Researcher: The target is a DUF3343 domain-containing protein from an Oscillospiraceae bacterium: MKYYIAVFSSITFANRIKKKLENSPGYITLMHTPMQLSEKGCSYSLRFKEDKLNSVIETAKMMNIKIVSIYTEDNNKYIKIQ

The starting antibody Fv, numbered sequentially along each chain, is: VH: EVQLLESGGRLVQPGGSLTLSCAASGFTFSNYFMSWLRQAPGKGLEWVSGIMLSGSLTYYAASVKGRFTISRDNSKNTLYLQMNSLTADDTAVYYCAKIKPVGIWKYVFDYWGQGTLVTVSS VL: DIQMTQSPSTLSASVGDRVNITCRASQSIDSDLAWYQQKPGKAPKFLMYKASTLYTGVPSRFSGSGSGTEFTLTISSLQPDDFATYYCQHYKSEPWTFGQGTKVEIK

A model of the two together, with the target as the first chain:
Amino acid sequence: MKYYIAVFSSITFANRIKKKLENSPGYITLMHTPMQLSEKGCSYSLRFKEDKLNSVIETAKMMNIKIVSIYTEDNNKYIKIQ
Amino acid sequence: EVQLLESGGRLVQPGGSLTLSCAASGFTFSNYFMSWLRQAPGKGLEWVSGIMLSGSLTYYAASVKGRFTISRDNSKNTLYLQMNSLTADDTAVYYCAKIKPVGIWKYVFDYWGQGTLVTVSS
Amino acid sequence: DIQMTQSPSTLSASVGDRVNITCRASQSIDSDLAWYQQKPGKAPKFLMYKASTLYTGVPSRFSGSGSGTEFTLTISSLQPDDFATYYCQHYKSEPWTFGQGTKVEIK
């Protein structure tokens, strides 16, 4: 099962996007960035499937929120894609 | 199953106008950026236009900018292309395509419709 | 704009042959390259992205390689279903442009 992890610099940014998108069908959840993906250990992420990726990208652009990085997640294996 | 069906292609005179439609099904249309591409007879593929989810952000190839307008109606799962000031160089099969996002502003076209032929000839 | 140039333009091959198709970018596109297959009268079919990542359902005889400016699509053992025209496409930056195509024909 393949998921996407979008990393943000603050919980406030991640939560704004989540709240905009949570009323649409589909999985999206707020989480602390996995330790393997965070050098400083103080990052926040959204976890979602492909059907939310464009929504996250567009919402971030419209809210002027920077996505720090994006990973794919498959069986706890992470591959950076942005 | 993802399906895209273009319609509206026909013969038009130079300088004429035409609107293409693309009916989408088998996926949540409002979650995906969409694109039009074209292929002149016997020629290669050319990207024409793209549209984001809300329809407020649109992109055009230089060859069509100012003449073509992409739009979408998410309530009808339909993508549109309004084509104005047509010339013989616009003769092509036009494809509706779903964008697969593979990064921020990094797009490939994972599903295509069958295409609709536009012929611009006097 | 980034220009994509494919070689050869046409390739004649027999079933079972190993086929290589080259795609060259006018400037570095890292690995932001996709391949498409198109049969006459049909829409293109998405094959792979990131130069080498096969899309779901694409046979394992298809593979891709390269980075920067030079890329290769390989069909390890050509099948009757593989006679088609192949296009590369970059997605490094807008506009997203395609190569001119490589037609693979029956020898």

Modeller: Every structure and binding outcome here is predicted, not measured.

Researcher: What does heavy L53I/D110I do?

Modeller: Heavy L53 rests against target N54, S55 and E58, while heavy D110 sits near target E50. The mutant is expected to enhance affinity and becomes the best design so far. Isoleucine 53 stops packing against target E58 but keeps its backbone hydrogen bond there, and heavy F33 gains one with target N54. Removing a negative charge near E50 may help, though neither swap is isolated.

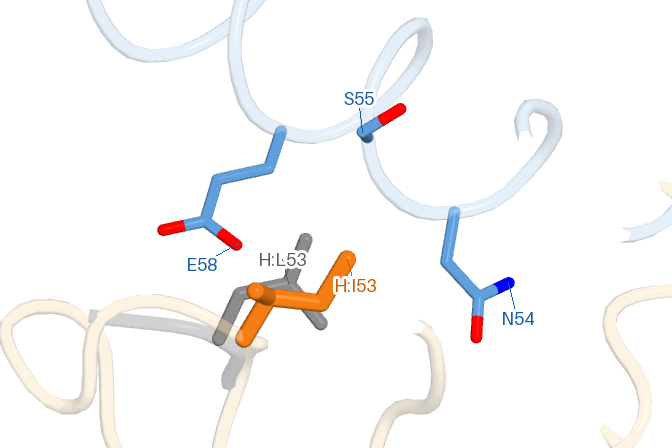
Heavy L53I by target N54, S55 and E58, with the old side chain gray, the new orange and target residues blue. Here and below, any dashes link polar atoms that lie close in one sampled model; the text goes by what most predictions agree on, which may be fewer bonds.

Researcher: Building on that, what about heavy V102Y/K106Q/Y107K?

Modeller: In CDR-H3, K106 lies against target Q82, while V102 and Y107 graze target I81 and I57, respectively. These swaps are predicted to diminish binding sharply. No reliable pose emerges, so contacts cannot explain why.

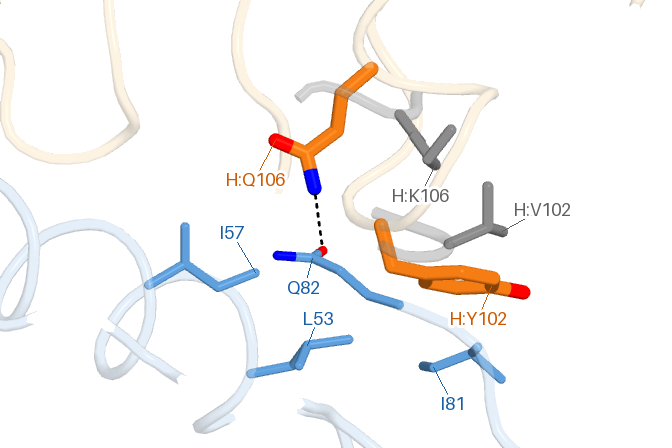
Heavy V102Y/K106Q with target L53, I57, I81 and Q82.

Researcher: And heavy M52N/I99Q/V102W?

Modeller: Heavy M52 leans on target E58; heavy I99 and V102 brush target N54 and I81. The combination is expected to reduce affinity greatly. The antibody's placement becomes uncertain, leaving the cause open.

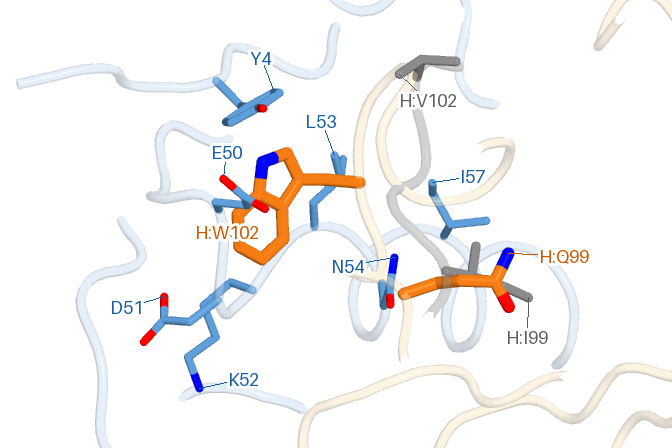
Heavy I99Q/V102W, overlaid on the earlier pose, with target residues including E50, L53 and N54.

Researcher: How does heavy S54W/V102K fare?

Modeller: Heavy S54, in CDR-H2, holds target E58 through backbone and side-chain hydrogen bonds, and heavy V102 skims target I81. Binding is predicted to diminish steeply, with no dependable pose. Tryptophan may be unable to replace the small hydroxyl beside that carboxylate.

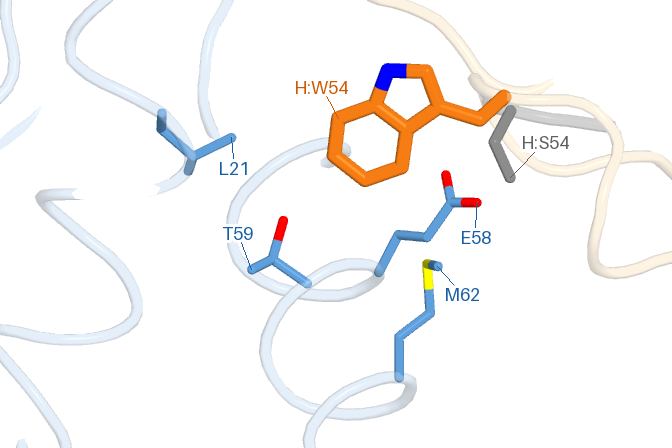
Heavy S54W with target L21, E58, T59 and M62.

Researcher: What happens with heavy I53L/Y107I?

Modeller: Heavy I53 meets target N54, S55 and E58, and heavy Y107 just reaches target I57. This pair is expected to reduce affinity. Leucine regains packing against target E58, but heavy F33 loses its hydrogen bond and heavy I107 makes no lasting contact. Isoleucine at 53 may position its neighbours better.

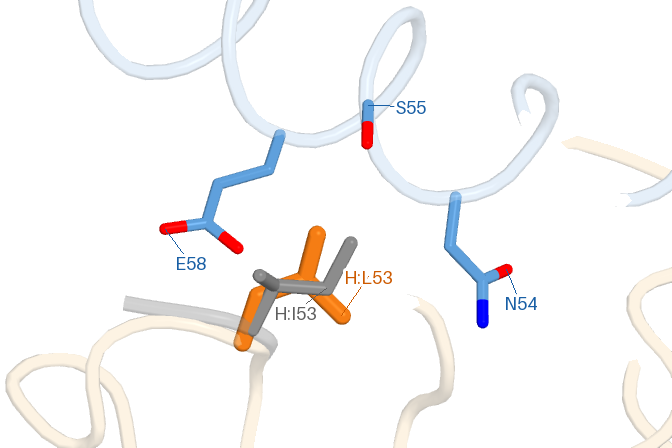
Heavy I53L with target N54, S55 and E58.

Researcher: What about heavy F33E/S54R/K106Y?

Modeller: Heavy F33 covers target N54, I57 and E58, heavy S54 bonds to that glutamate, and heavy K106 meets target Q82. Greatly reduced affinity is expected. The pose is unresolved, but trading an aromatic ring for an acid near target E58 plausibly costs packing and adds repulsion.

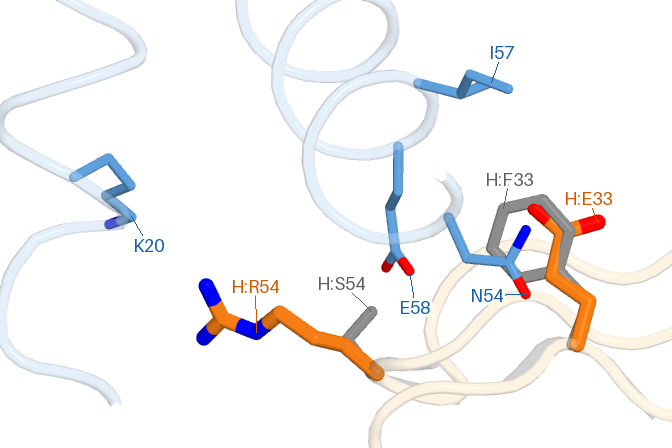
Heavy F33E/S54R, overlaid on the earlier pose, with target K20, N54, I57 and E58.

Researcher: And heavy Y32F/I104L with light Y49S?

Modeller: Heavy I104 nestles against target I67, I70 and Q82. Heavy Y32 grazes target E50, D51 and N54, and light Y49, in the framework, grazes target K2. The mutant is predicted to diminish binding. Leucine trades target I67 and I70 for I57, keeping its backbone bond to Q82. The hydrogen bond with target N54 passes from heavy F33 to N31, and heavy P101 loses target L53, which may contribute.

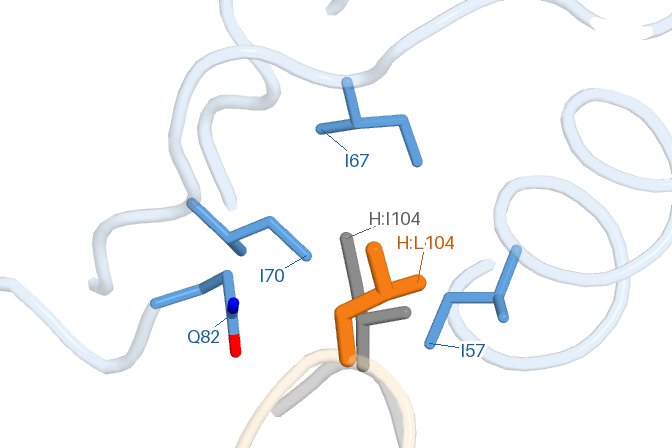
Heavy I104L with target I57, I67, I70 and Q82.

Researcher: What does heavy P101L/I104L/I110D give?

Modeller: Heavy P101 rests on target L53 and N54, heavy I104 on target I67, I70 and Q82, and heavy I110 has no stable partner. Predicted to boost binding, this becomes the best design so far. Heavy L101 keeps proline's contacts, while heavy L104 and W105 both pick up target I57. Since I104L also appears in a losing mutant, leucine 101 may be the difference, though that is unproven. Aspartate returns at 110 without steady contact, so removing it seems inessential.

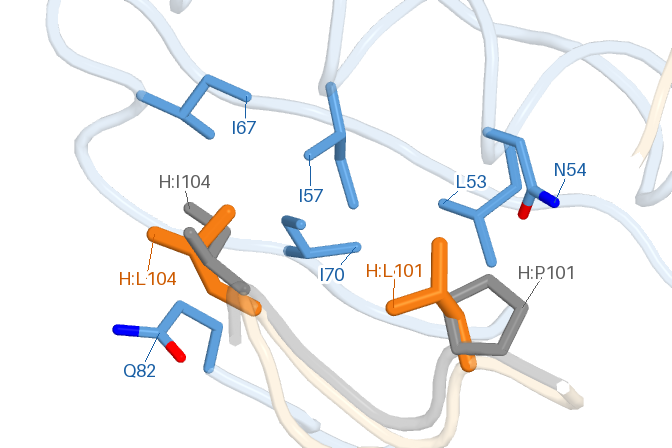
Heavy P101L/I104L with target residues including L53, N54, I57 and Q82.

Researcher: From there, heavy N31H/M52N/I53K?

Modeller: Heavy N31 has a backbone hydrogen bond with target N54, and heavy M52 and I53 together span target N54, S55 and E58. These swaps are expected to reduce affinity severely. No trustworthy pose results; lysine may fit poorly where compact isoleucine lies against the helix.

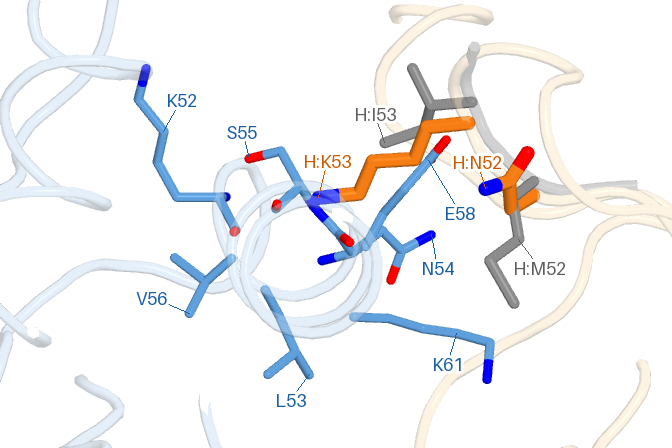
Heavy M52N/I53K, overlaid on the earlier pose, with target residues including N54, S55 and E58.

Researcher: How about heavy Y32P/S54D?

Modeller: Heavy Y32 brushes target D51 and N54, and heavy S54 bonds to target E58. The prediction is strongly diminished binding, without a settled pose. Aspartate probably repels that glutamate, and proline could distort CDR-H1.

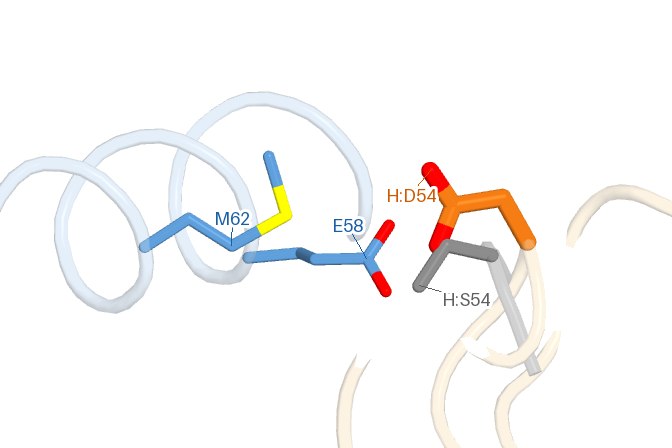
Heavy S54D with target E58 and M62.

Researcher: And heavy L101M/L104M?

Modeller: Heavy L101 contacts target L53 and N54; heavy L104 contacts target I57 and Q82. The methionines are expected to reduce affinity. Heavy M101 shifts to target I57, while heavy M104 adds target I67 and I70 but loses the backbone bond to Q82. Wider hydrophobic reach apparently does not repay those losses.

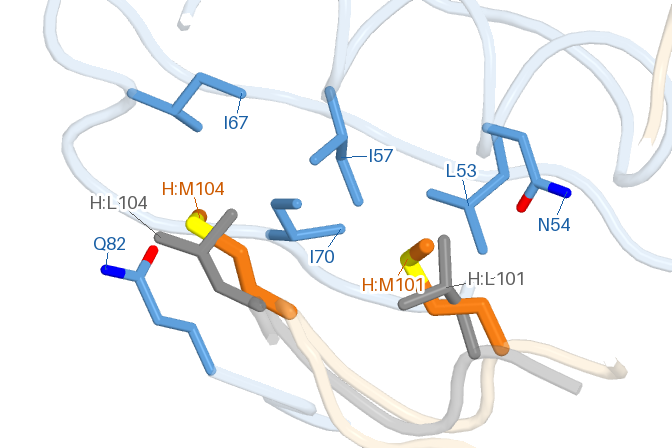
Heavy L101M/L104M with target residues including I57, I67, I70 and Q82.

Researcher: What comes of heavy N31Q/Y32N/L57F?

Modeller: Heavy N31 bonds to target N54, heavy Y32 skims target D51 and N54, and heavy L57 lies along target K61. Binding is predicted to diminish. Phenylalanine adds target E58 and M62, but the salt bridge from heavy K100 to target E50 disappears, as does heavy L104's bond to target Q82. Those polar links may outweigh the extra packing.

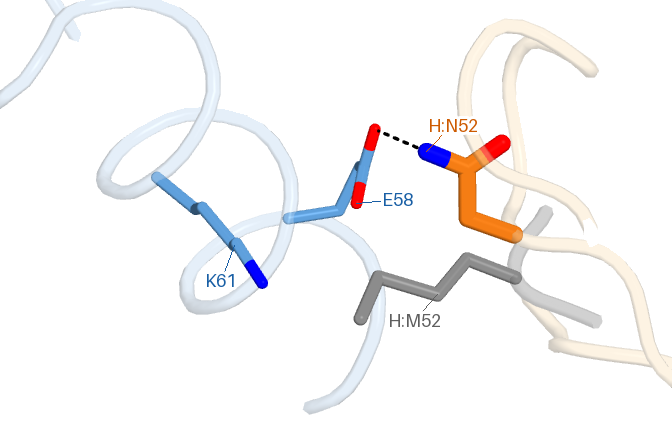
Heavy M52N, a swap from a separate mutant, with target E58 and K61.

Researcher: What about that mutant, heavy M52N/G103I, which comes just before N31Q/Y32N/L57F in the series?

Modeller: Heavy M52 rests against target E58, and heavy G103 lightly touches target I81 and Q82. The pair is expected to reduce affinity drastically, leaving no convincing pose. Isoleucine may crowd a turn that needs glycine. M52N recurs in three large losses, but never alone.

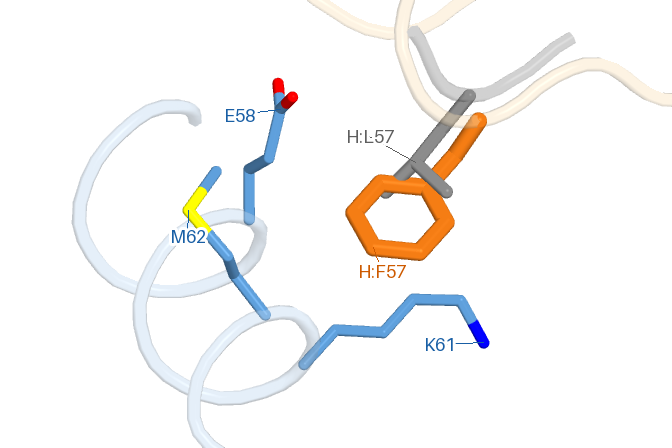
Heavy L57F, from N31Q/Y32N/L57F, with target E58, K61 and M62.

Researcher: How does heavy Y32E/S54L/S56N do?

Modeller: Heavy S54 bonds to target E58, heavy S56 grazes target E58 and M62, and heavy Y32 grazes target D51 and N54. This mutant is predicted to diminish binding greatly. Leucine packs against target E58 and M62 but lacks serine's side-chain hydrogen bond. The salt bridge to target E50 also goes, and heavy L101 slides to target I57. Again, lost polar links are a likely cause.

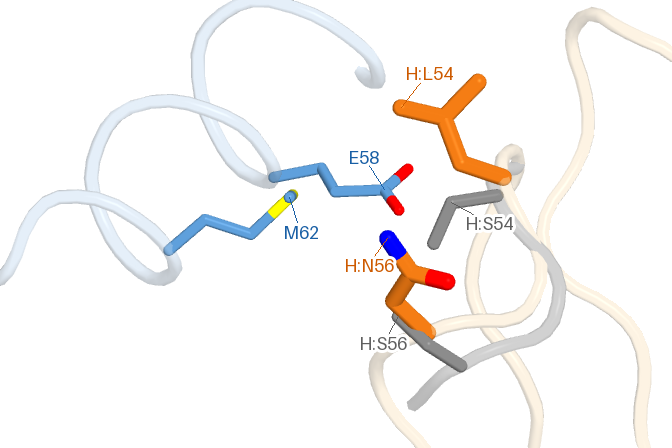
Heavy S54L/S56N with target E58 and M62.

Researcher: And heavy M52G/W105F/Y107F?

Modeller: Heavy M52 meets target E58, heavy W105 covers target I57 and K61, and heavy Y107 has no lasting contact. The swaps are expected to enhance affinity and are kept. Heavy F105 retains both partners, heavy F107 still has none, and heavy G52 hardly reaches target E58. Heavy S56 and L57 gain target M62, while heavy L101 trades target L53 for I57. Glycine may let CDR-H2 settle against the helix, though no swap is isolated.

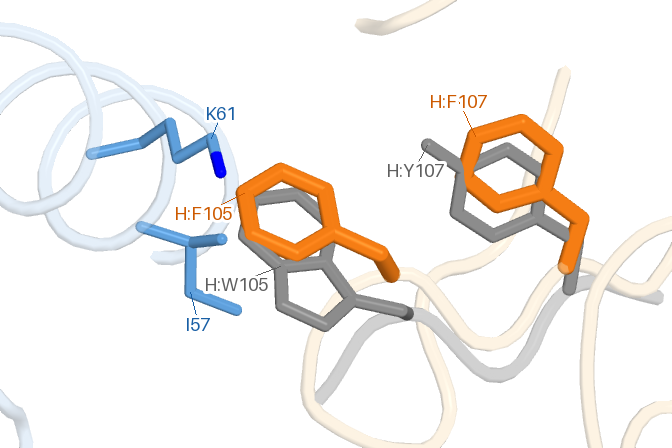
Heavy W105F/Y107F with target I57 and K61.

Researcher: Which design is best overall?

Modeller: The one carrying heavy M52G/L53I/P101L/I104L/W105F/Y107F, predicted to boost binding greatly over the start: VH: EVQLLESGGRLVQPGGSLTLSCAASGFTFSNYFMSWLRQAPGKGLEWVSGIGISGSLTYYAASVKGRFTISRDNSKNTLYLQMNSLTADDTAVYYCAKIKLVGLFKFVFDYWGQGTLVTVSS VL: DIQMTQSPSTLSASVGDRVNITCRASQSIDSDLAWYQQKPGKAPKFLMYKASTLYTGVPSRFSGSGSGTEFTLTISSLQPDDFATYYCQHYKSEPWTFGQGTKVEIK

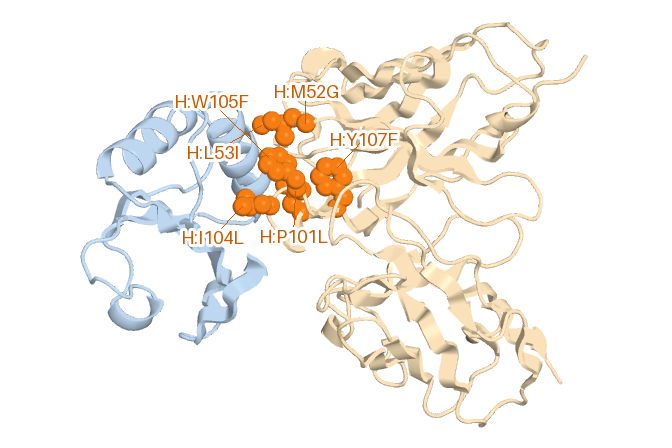
The final complex, with the target pale blue, the binder pale orange and changed side chains as orange spheres.

Researcher: What does this target want from a binder?

Modeller: The predictions favor heavy-chain packing along the target's helical stretch from E50 to M62, secured by polar links: lysine at heavy 100 for target E50, serine at heavy 54 for target E58, and a backbone bond between heavy 104 and target Q82.

Around these, they favor aromatic heavy F33 over target N54 and E58, branched heavy I53 by target S55, and heavy L57 against target K61 and M62. Leucines at heavy 101 and 104 and phenylalanine at 105 converge on target I57, and glycine is accommodated at heavy 52.

They disfavor bulky or charged replacements at heavy 54, and extra packing bought at the cost of the polar links. Asparagine at heavy 52, larger residues at 102 or 103, and replacing Y32 also look risky, although each appears only alongside other swaps.